# A nanobody against a flavobacterial DUF6970 domain-containing protein

The nanobody covered a largely hydrophobic surface on its target, a DUF6970 domain-containing protein from Flavobacteriia. Two loops formed much of the site, one carrying an aspartate and the other a pair of phenylalanines, with neighbouring strands and a helical tryptophan completing it. All structures and binding effects described here came from computation rather than measurement.

Target sequence: MKTFSISCLCMAFLSGCAPRLSSGPKCLPDALTAFQTWCCASGAHLDKYSFQGQPVYLFEPGTCGADMPTYVLDQHCDTLGFLGGFAGFTQIQGIDFASNASFQGSIWKN

Starting nanobody: DVQLVESGGGLVQPGGSLRLSCAASGRTSSILTMGWFRQAPGKEREFIGAIFGGTGITYYALSEKGRFTISRDNSKNTLYLQMNSLRPEDTAVYYCAAKAPDANNENSRKKYWGQGTLVTVSS

The two are predicted to dock like this:
């Protein structure tokens, strides 16, 4: 796709279109900006998943702070819950995340 | 090594408030994260909340319902838990925990625990 200026880069024969920040919920750029003020200098990332039929956004802070959780936000950027971290969470809204979610693509990483 | 000592537990009436303290000693400059857990009789240990070193960002279990506040005094290496509007269901042993590099292997991390302080909420 050589004419995409701000949109998803698609590799049709390997995978579907990877999500991009500009094509996600309108709240996502501000949420990412806030996240970048405190996430690790490396190893942090923002990924899109499908969970319970809805898009969710996983903010992984990286490895610089032991036991920092992954923050799971919905399409309105409201926090649904946490994964891992100091408490070792595995469920979002009472449902096991790993067995009920599917990775949709990487949005951002440092 | 890191040592953690909780204090401030005791008997309090429903609706009351209590502040727990956790004094850290030993290799405190290596502490990465601190947090609070509790264990009520016959129940599994339950996470309350944590504060991350460096940033001071806190997060709480969604079930705590805004009654508890975690703070830290870096000059005293002390973690606090302010508990308000206490209920009988808050009766538990409250534990402080810290994550730091293992004293025997700096490439691995270990969660260090205090001995706990008992909070009893009873009319």
């Amino acid at each position: 796709m050589k004419t995409f200026s701000i949109s998803c880069l698609c590799m049709a024969f390997l995978s579907g279109c990877a999500p991009r920040l500009s094509s996600g919920p309108k709240c996502l750029p501000d949420a990412l900006t806030a996240f970048q003020t405190w996430c690790c200098a490396s190893g942090a990332h923002l990924d899109k998943y499908s969970f319970q039929g809805q898009p969710v956004y996983l903010f992984e802070p990286g490895t610089c702070g032991a036991d920092m959780p992954t923050y799971v936000l919905d399409q309105h950027c409201d926090t649904l819950g946490f994964l891992g971290g100091f408490a070792g969470f595995t469920q979002i809204q009472g449902i096991d995340f790993a067995s009920n979610a599917s990775f949709q693509g990487s949005i951002w990483k440092n | 090594d890191v040592q953690l000592v909780e204090s401030g537990g005791g008997l309090v009436q429903p609706g009351g408030s209590l502040r727990l303290s956790c004094a850290a000693s030993g290799r405190t400059s290596s502490i990465l994260t601190m947090g609070w857990f509790r264990q009520a009789p016959g129940k599994e240990r339950e996470f309350i909340g944590a504060i991350f070193g460096g940033t001071g960002i806190t997060y709480y279990a969604l079930s705590e319902k805004g009654r508890f506040t975690i703070s830290r005094d870096n000059s005293k290496n002390t973690l606090y838990l302010q508990m308000n509007s206490l209920r009988p269901e808050d009766t538990a042993v409250y534990y402080c925990a810290a994550k730091a590099p293992d004293a025997n292997n700096e490439n691995s991390r270990k969660k260090y625990w205090g001995q706990g302080t008992l909070v009893t909420v009873s009319s």

Numbering runs sequentially along each chain, without an antibody scheme. In the starting model, target Phe86 was surrounded by binder Thr33, Phe37, Phe47, Ala50, Ala97, Lys99 and Lys111, and its backbone formed hydrogen bonds with binder Tyr59 and Lys111. At the other loop, binder Phe52 lay against target Asp67, Met68 and Pro69, while binder Lys99 made a salt bridge to Asp67. Binder Ile57 rested on target Trp38. Each candidate was made from, and compared with, the best design so far, called the parent.

## CDR1 beside target Phe86

Once Gly35Tyr was introduced into CDR1, the predicted interaction weakened. The glycine had only grazed target Phe86, and the tyrosine candidate could not be placed reliably on the target. A large ring may have crowded the space around Phe86, although there were no trustworthy contacts to confirm this.

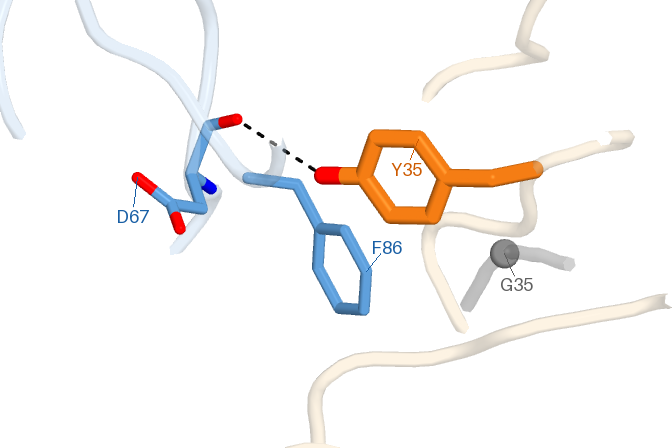
Binder Gly35Tyr, with the old residue in gray, the new side chain in orange and target Asp67 and Phe86 in blue. Throughout, dashed lines are the polar contacts of just the one model drawn; a bond that most other predictions lack is treated as absent in the text.

Gly35Thr appeared to impair modelled binding. This complex was also uncertain. Since even a modest side chain fared poorly, the position probably offered little room, and glycine stayed.

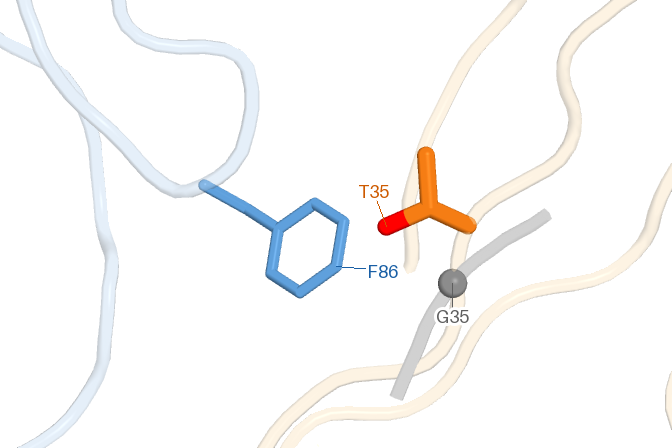
Binder Gly35Thr with target Phe86.

## CDR2 against target Met68

Carrying Phe52Ile in CDR2, the binder was greatly improved in predicted binding. Where the ring had spanned target Asp67, Met68 and Pro69, isoleucine settled against Gly65 and Met68. Elsewhere, binder Arg109 gained a salt bridge to target Asp67, and binder Lys111 lost its packing against target Phe86. The smaller, branched hydrophobe may have fitted the contour of the loop better. This candidate became the parent.

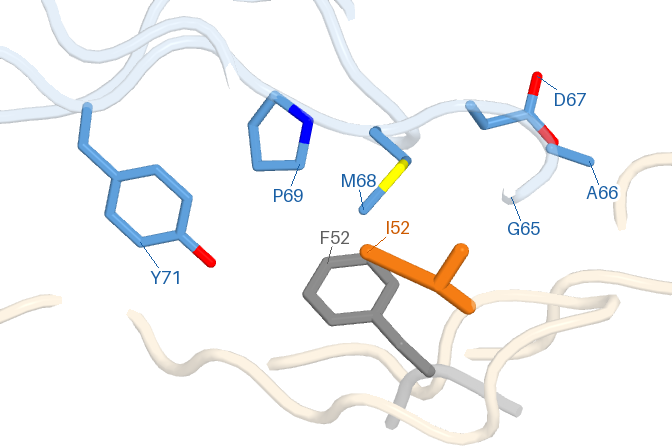
Binder Phe52Ile with target Gly65 through Pro69 and Tyr71.

Once Ile52Gly was in the sequence, computed affinity was much lower. Glycine kept no consistent contact with the target, so the packing against Gly65 and Met68 disappeared, as did the salt bridge from binder Arg109. The loop apparently needed some nonpolar bulk to lean on, and isoleucine was retained.

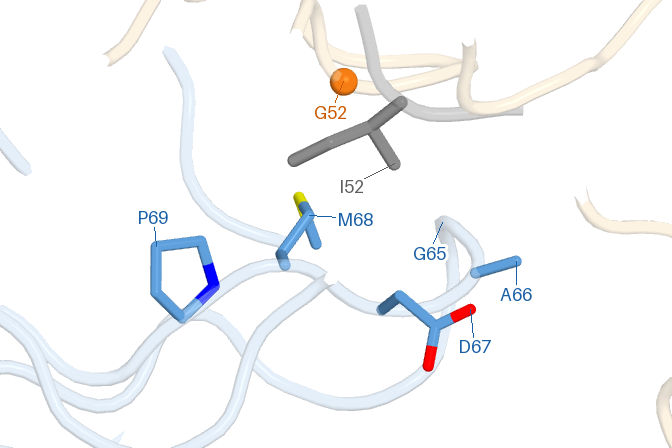
Binder Ile52Gly with target Gly65 through Pro69.

## The backbone of target Phe86

With Lys111Tyr in CDR3, predicted affinity roughly matched the parent's. Tyrosine preserved the hydrogen bond to the backbone of target Phe86 and added packing against that residue. Binder Phe47 took over from Leu62 in touching target Phe82, and binder Tyr59 reached target Gly85. These rearrangements brought no clear advantage, so lysine stayed.

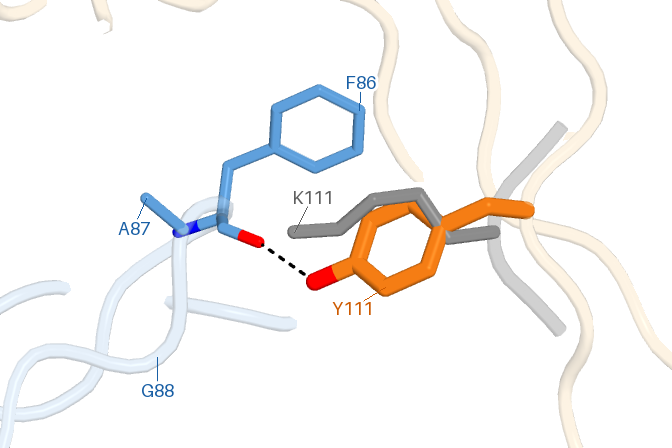
Binder Lys111Tyr with target Phe86, Ala87 and Gly88.

Tyr59Phe, in CDR2, was predicted to disfavor complex formation. Tyrosine had lain against target Pro69 and Phe82 while hydrogen bonding to the Phe86 backbone. Phenylalanine lost that bond and touched Pro69 and Tyr71. Binder Lys111 regained its packing on target Phe86, but binder Leu62 left target Phe82 and the Arg109 salt bridge broke. The hydroxyl probably both satisfied a backbone group and held the ring in position, and the parent kept it.

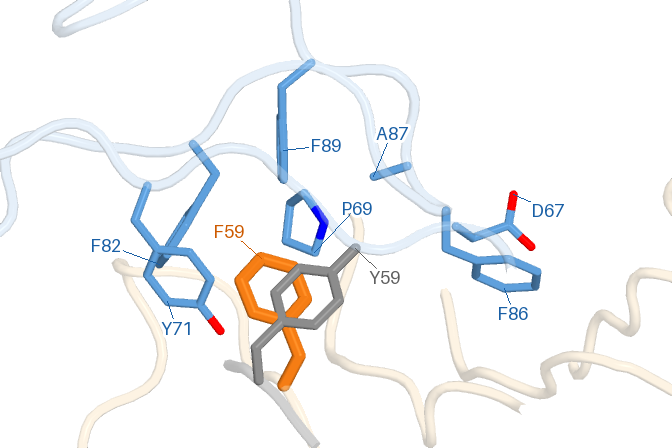
Binder Tyr59Phe with target Pro69, Tyr71, Phe82 and Phe86.

## Around target Asp67

Once Lys99Glu was introduced into CDR3, the modelled interaction remained about as strong. Lysine had touched target Asp67 and Phe86 and paired with the aspartate's charge. Glutamate instead put two negative charges close together, and the salt bridge from binder Arg109 was lost too, although binder Lys111 gained packing on target Phe86. The contacts did not explain why this charge reversal was tolerated. The parent was unchanged.

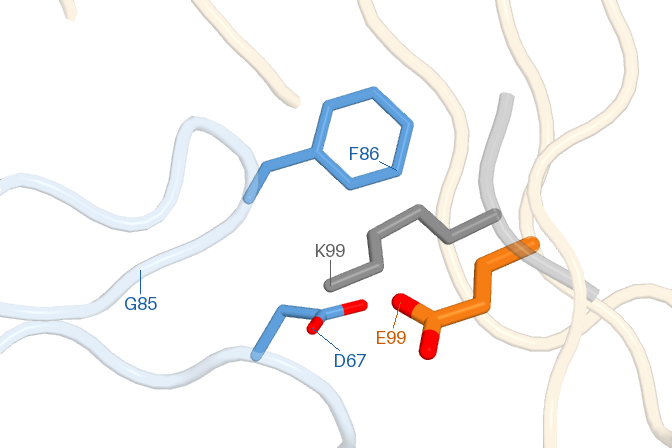
Binder Lys99Glu with target Asp67, Gly85 and Phe86.

Ile52Arg, back in CDR2, appeared to impair predicted binding severely. No dependable arrangement of the complex emerged. A long, charged side chain may have been a poor match for the spot where isoleucine met target Gly65 and Met68, even with an aspartate nearby. The mutation was dropped.

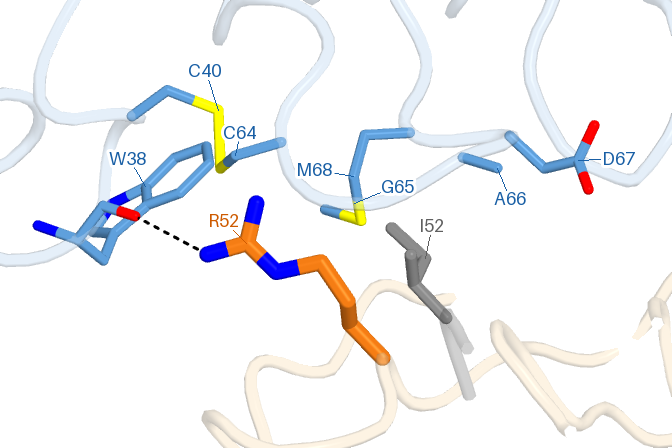
Binder Ile52Arg with target Trp38, Cys40 and Cys64 through Met68.

Carrying Lys99Arg, the nanobody was expected to bind better than the parent. Arginine kept the salt bridge to target Asp67 and the contact with Phe86. Binder Leu32 gained packing on target Ala66, as did binder Lys111 on target Phe86, while binder Arg109 lost its salt bridge. Given the tolerance for glutamate, charge alone was an unlikely explanation; the reach and flat shape of the guanidinium group may have suited the space between the loops. Arg99 was carried forward.

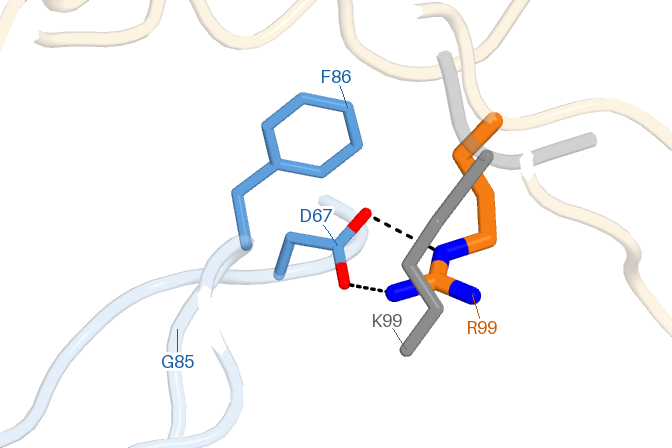
Binder Lys99Arg with target Asp67, Gly85 and Phe86.

## CDR2 from target Trp38 to Met68

Once Ile57Phe was in CDR2, computed affinity was higher. Isoleucine had touched only target Trp38, whereas phenylalanine reached Pro69 as well. Aromatic faces pack well against both tryptophan and proline, which plausibly accounted for the gain. Binder Ile52 also exchanged target Gly65 for Asp67, and binder Phe47 replaced Leu62 against target Phe82. This candidate became the parent.

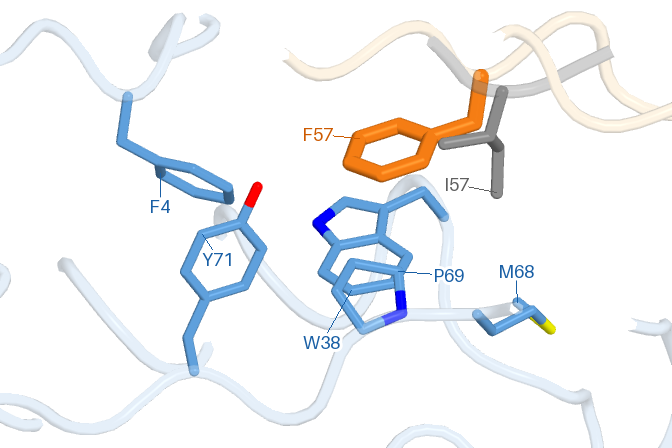
Binder Ile57Phe with target Trp38, Met68, Pro69 and Tyr71.

With the reversion Ile52Phe, predicted affinity decreased relative to the parent. The ring contacted only target Met68, where isoleucine had engaged both Asp67 and Met68. The preference for a compact hydrophobe thus held in a second background, and Ile52 stayed.

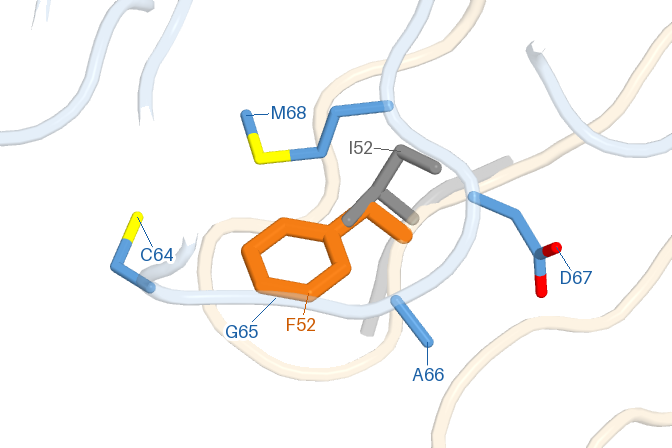
Binder Ile52Phe with target Cys64 through Met68.

## CDR3 across the two target loops

Ala98Ile was predicted to leave complex formation essentially unaffected. Both side chains only brushed target Phe86, so the added bulk apparently found nothing useful to cover. Alanine was kept.

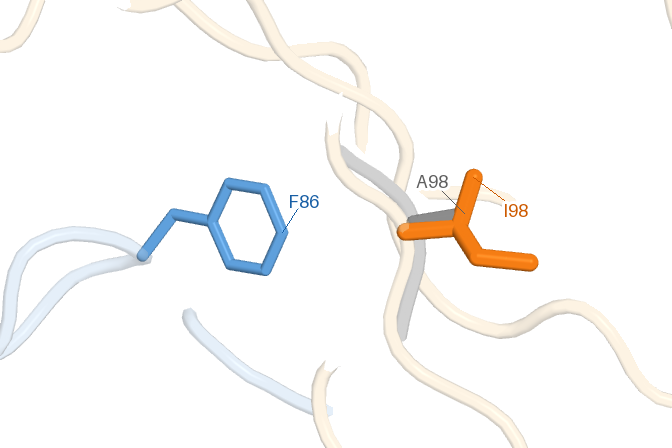
Binder Ala98Ile with target Phe86.

Once Lys111Val was introduced, the computed interaction persisted with little change. Valine still lay against target Phe86 but lost the hydrogen bond to its backbone. Together with the tyrosine result, this suggested a permissive position whose hydrogen bond contributed little overall. Lysine remained.

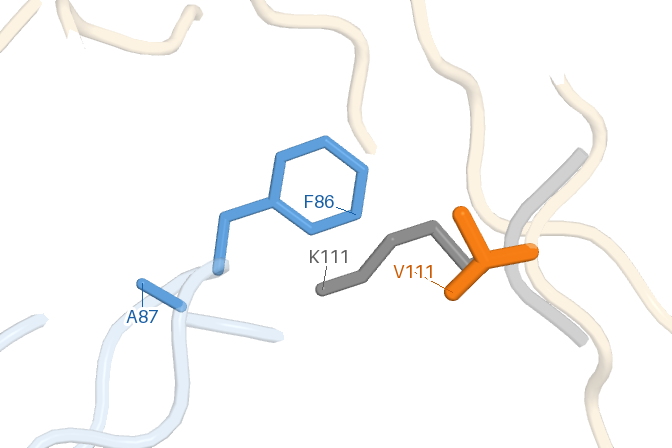
Binder Lys111Val with target Phe86 and Ala87.

Arg99Phe appeared to impair modelled binding greatly. The ring packed against target Asp67 and Phe86 but could not form arginine's salt bridge. Binder Arg109 picked up a bridge to Asp67, while binder Leu32 lost target Ala66. Lysine, glutamate and arginine are all flexible and polar, so the likelier problem was a rigid, nonpolar ring shielding the target's carboxylate from water. Arginine stayed.

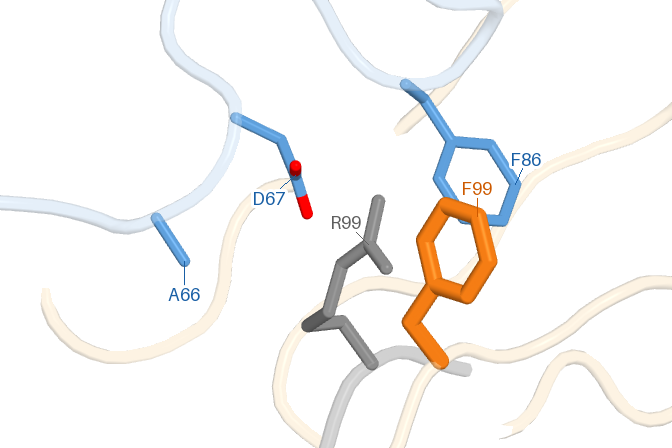
Binder Arg99Phe with target Ala66, Asp67 and Phe86.

## The patch at target Trp38 and Pro69

With Phe57Tyr in CDR2, expected affinity was about level with the parent's. Tyrosine kept the contacts with target Trp38 and Pro69 and added a hydrogen bond to Tyr71. That bond may only have repaid the cost of taking the hydroxyl out of water, and the mutation was not adopted.

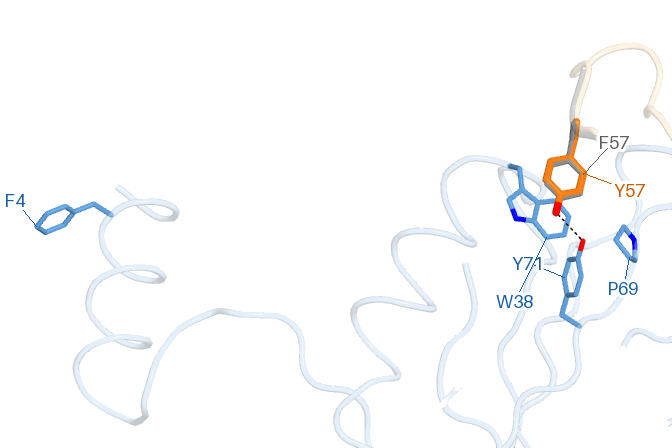
Binder Phe57Tyr with target Phe4, Trp38, Pro69 and Tyr71.

Phe57Val was predicted to disfavor complex formation. Like the original isoleucine, valine touched target Trp38 but not Pro69, supporting the inference that an aromatic ring was needed to span both. Phenylalanine was retained.

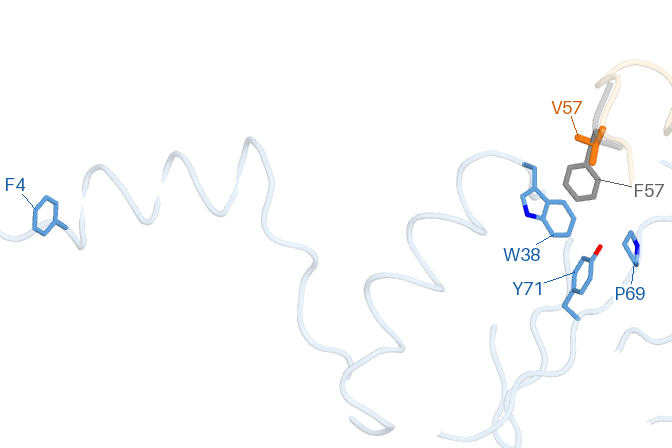
Binder Phe57Val with target Phe4, Trp38, Pro69 and Tyr71.

## The whole interface

The best design combined Phe52Ile, Ile57Phe and Lys99Arg. It was predicted to bind far better than the starting nanobody, and its interface was modelled with confidence.

Final nanobody: DVQLVESGGGLVQPGGSLRLSCAASGRTSSILTMGWFRQAPGKEREFIGAIIGGTGFTYYALSEKGRFTISRDNSKNTLYLQMNSLRPEDTAVYYCAARAPDANNENSRKKYWGQGTLVTVSS

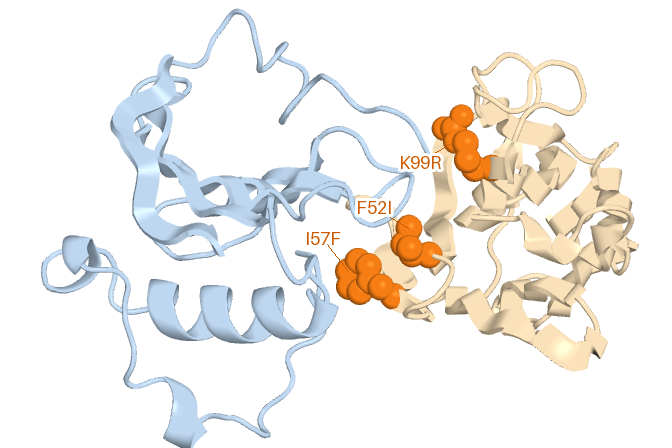
The final complex, with the target in pale blue, the binder in pale orange and the side chains that differ from the start as orange spheres.

The predictions favored a binder that enclosed target Phe86 while also holding the Asp67 loop. Binder Thr33, Phe37, Phe47, Ala50 and Ala97 lined the enclosure, although none was varied. Beside them, glycine was preferred at position 35, and position 59 favored a tyrosine, which in the final model hydrogen bonded to the backbones of target Asp67 and Phe86.

The predicted gains came from a compact hydrophobe at binder position 52 against target Met68, an aromatic ring at 57 across target Trp38 and Pro69, and arginine at 99 beside target Asp67. Binder positions 98 and 111 accepted the replacements tried without benefit. The models argued against adding bulk at 35, placing glycine, arginine or phenylalanine at 52, using a smaller aliphatic side chain at 57, removing the hydroxyl at 59, or setting a nonpolar ring at 99.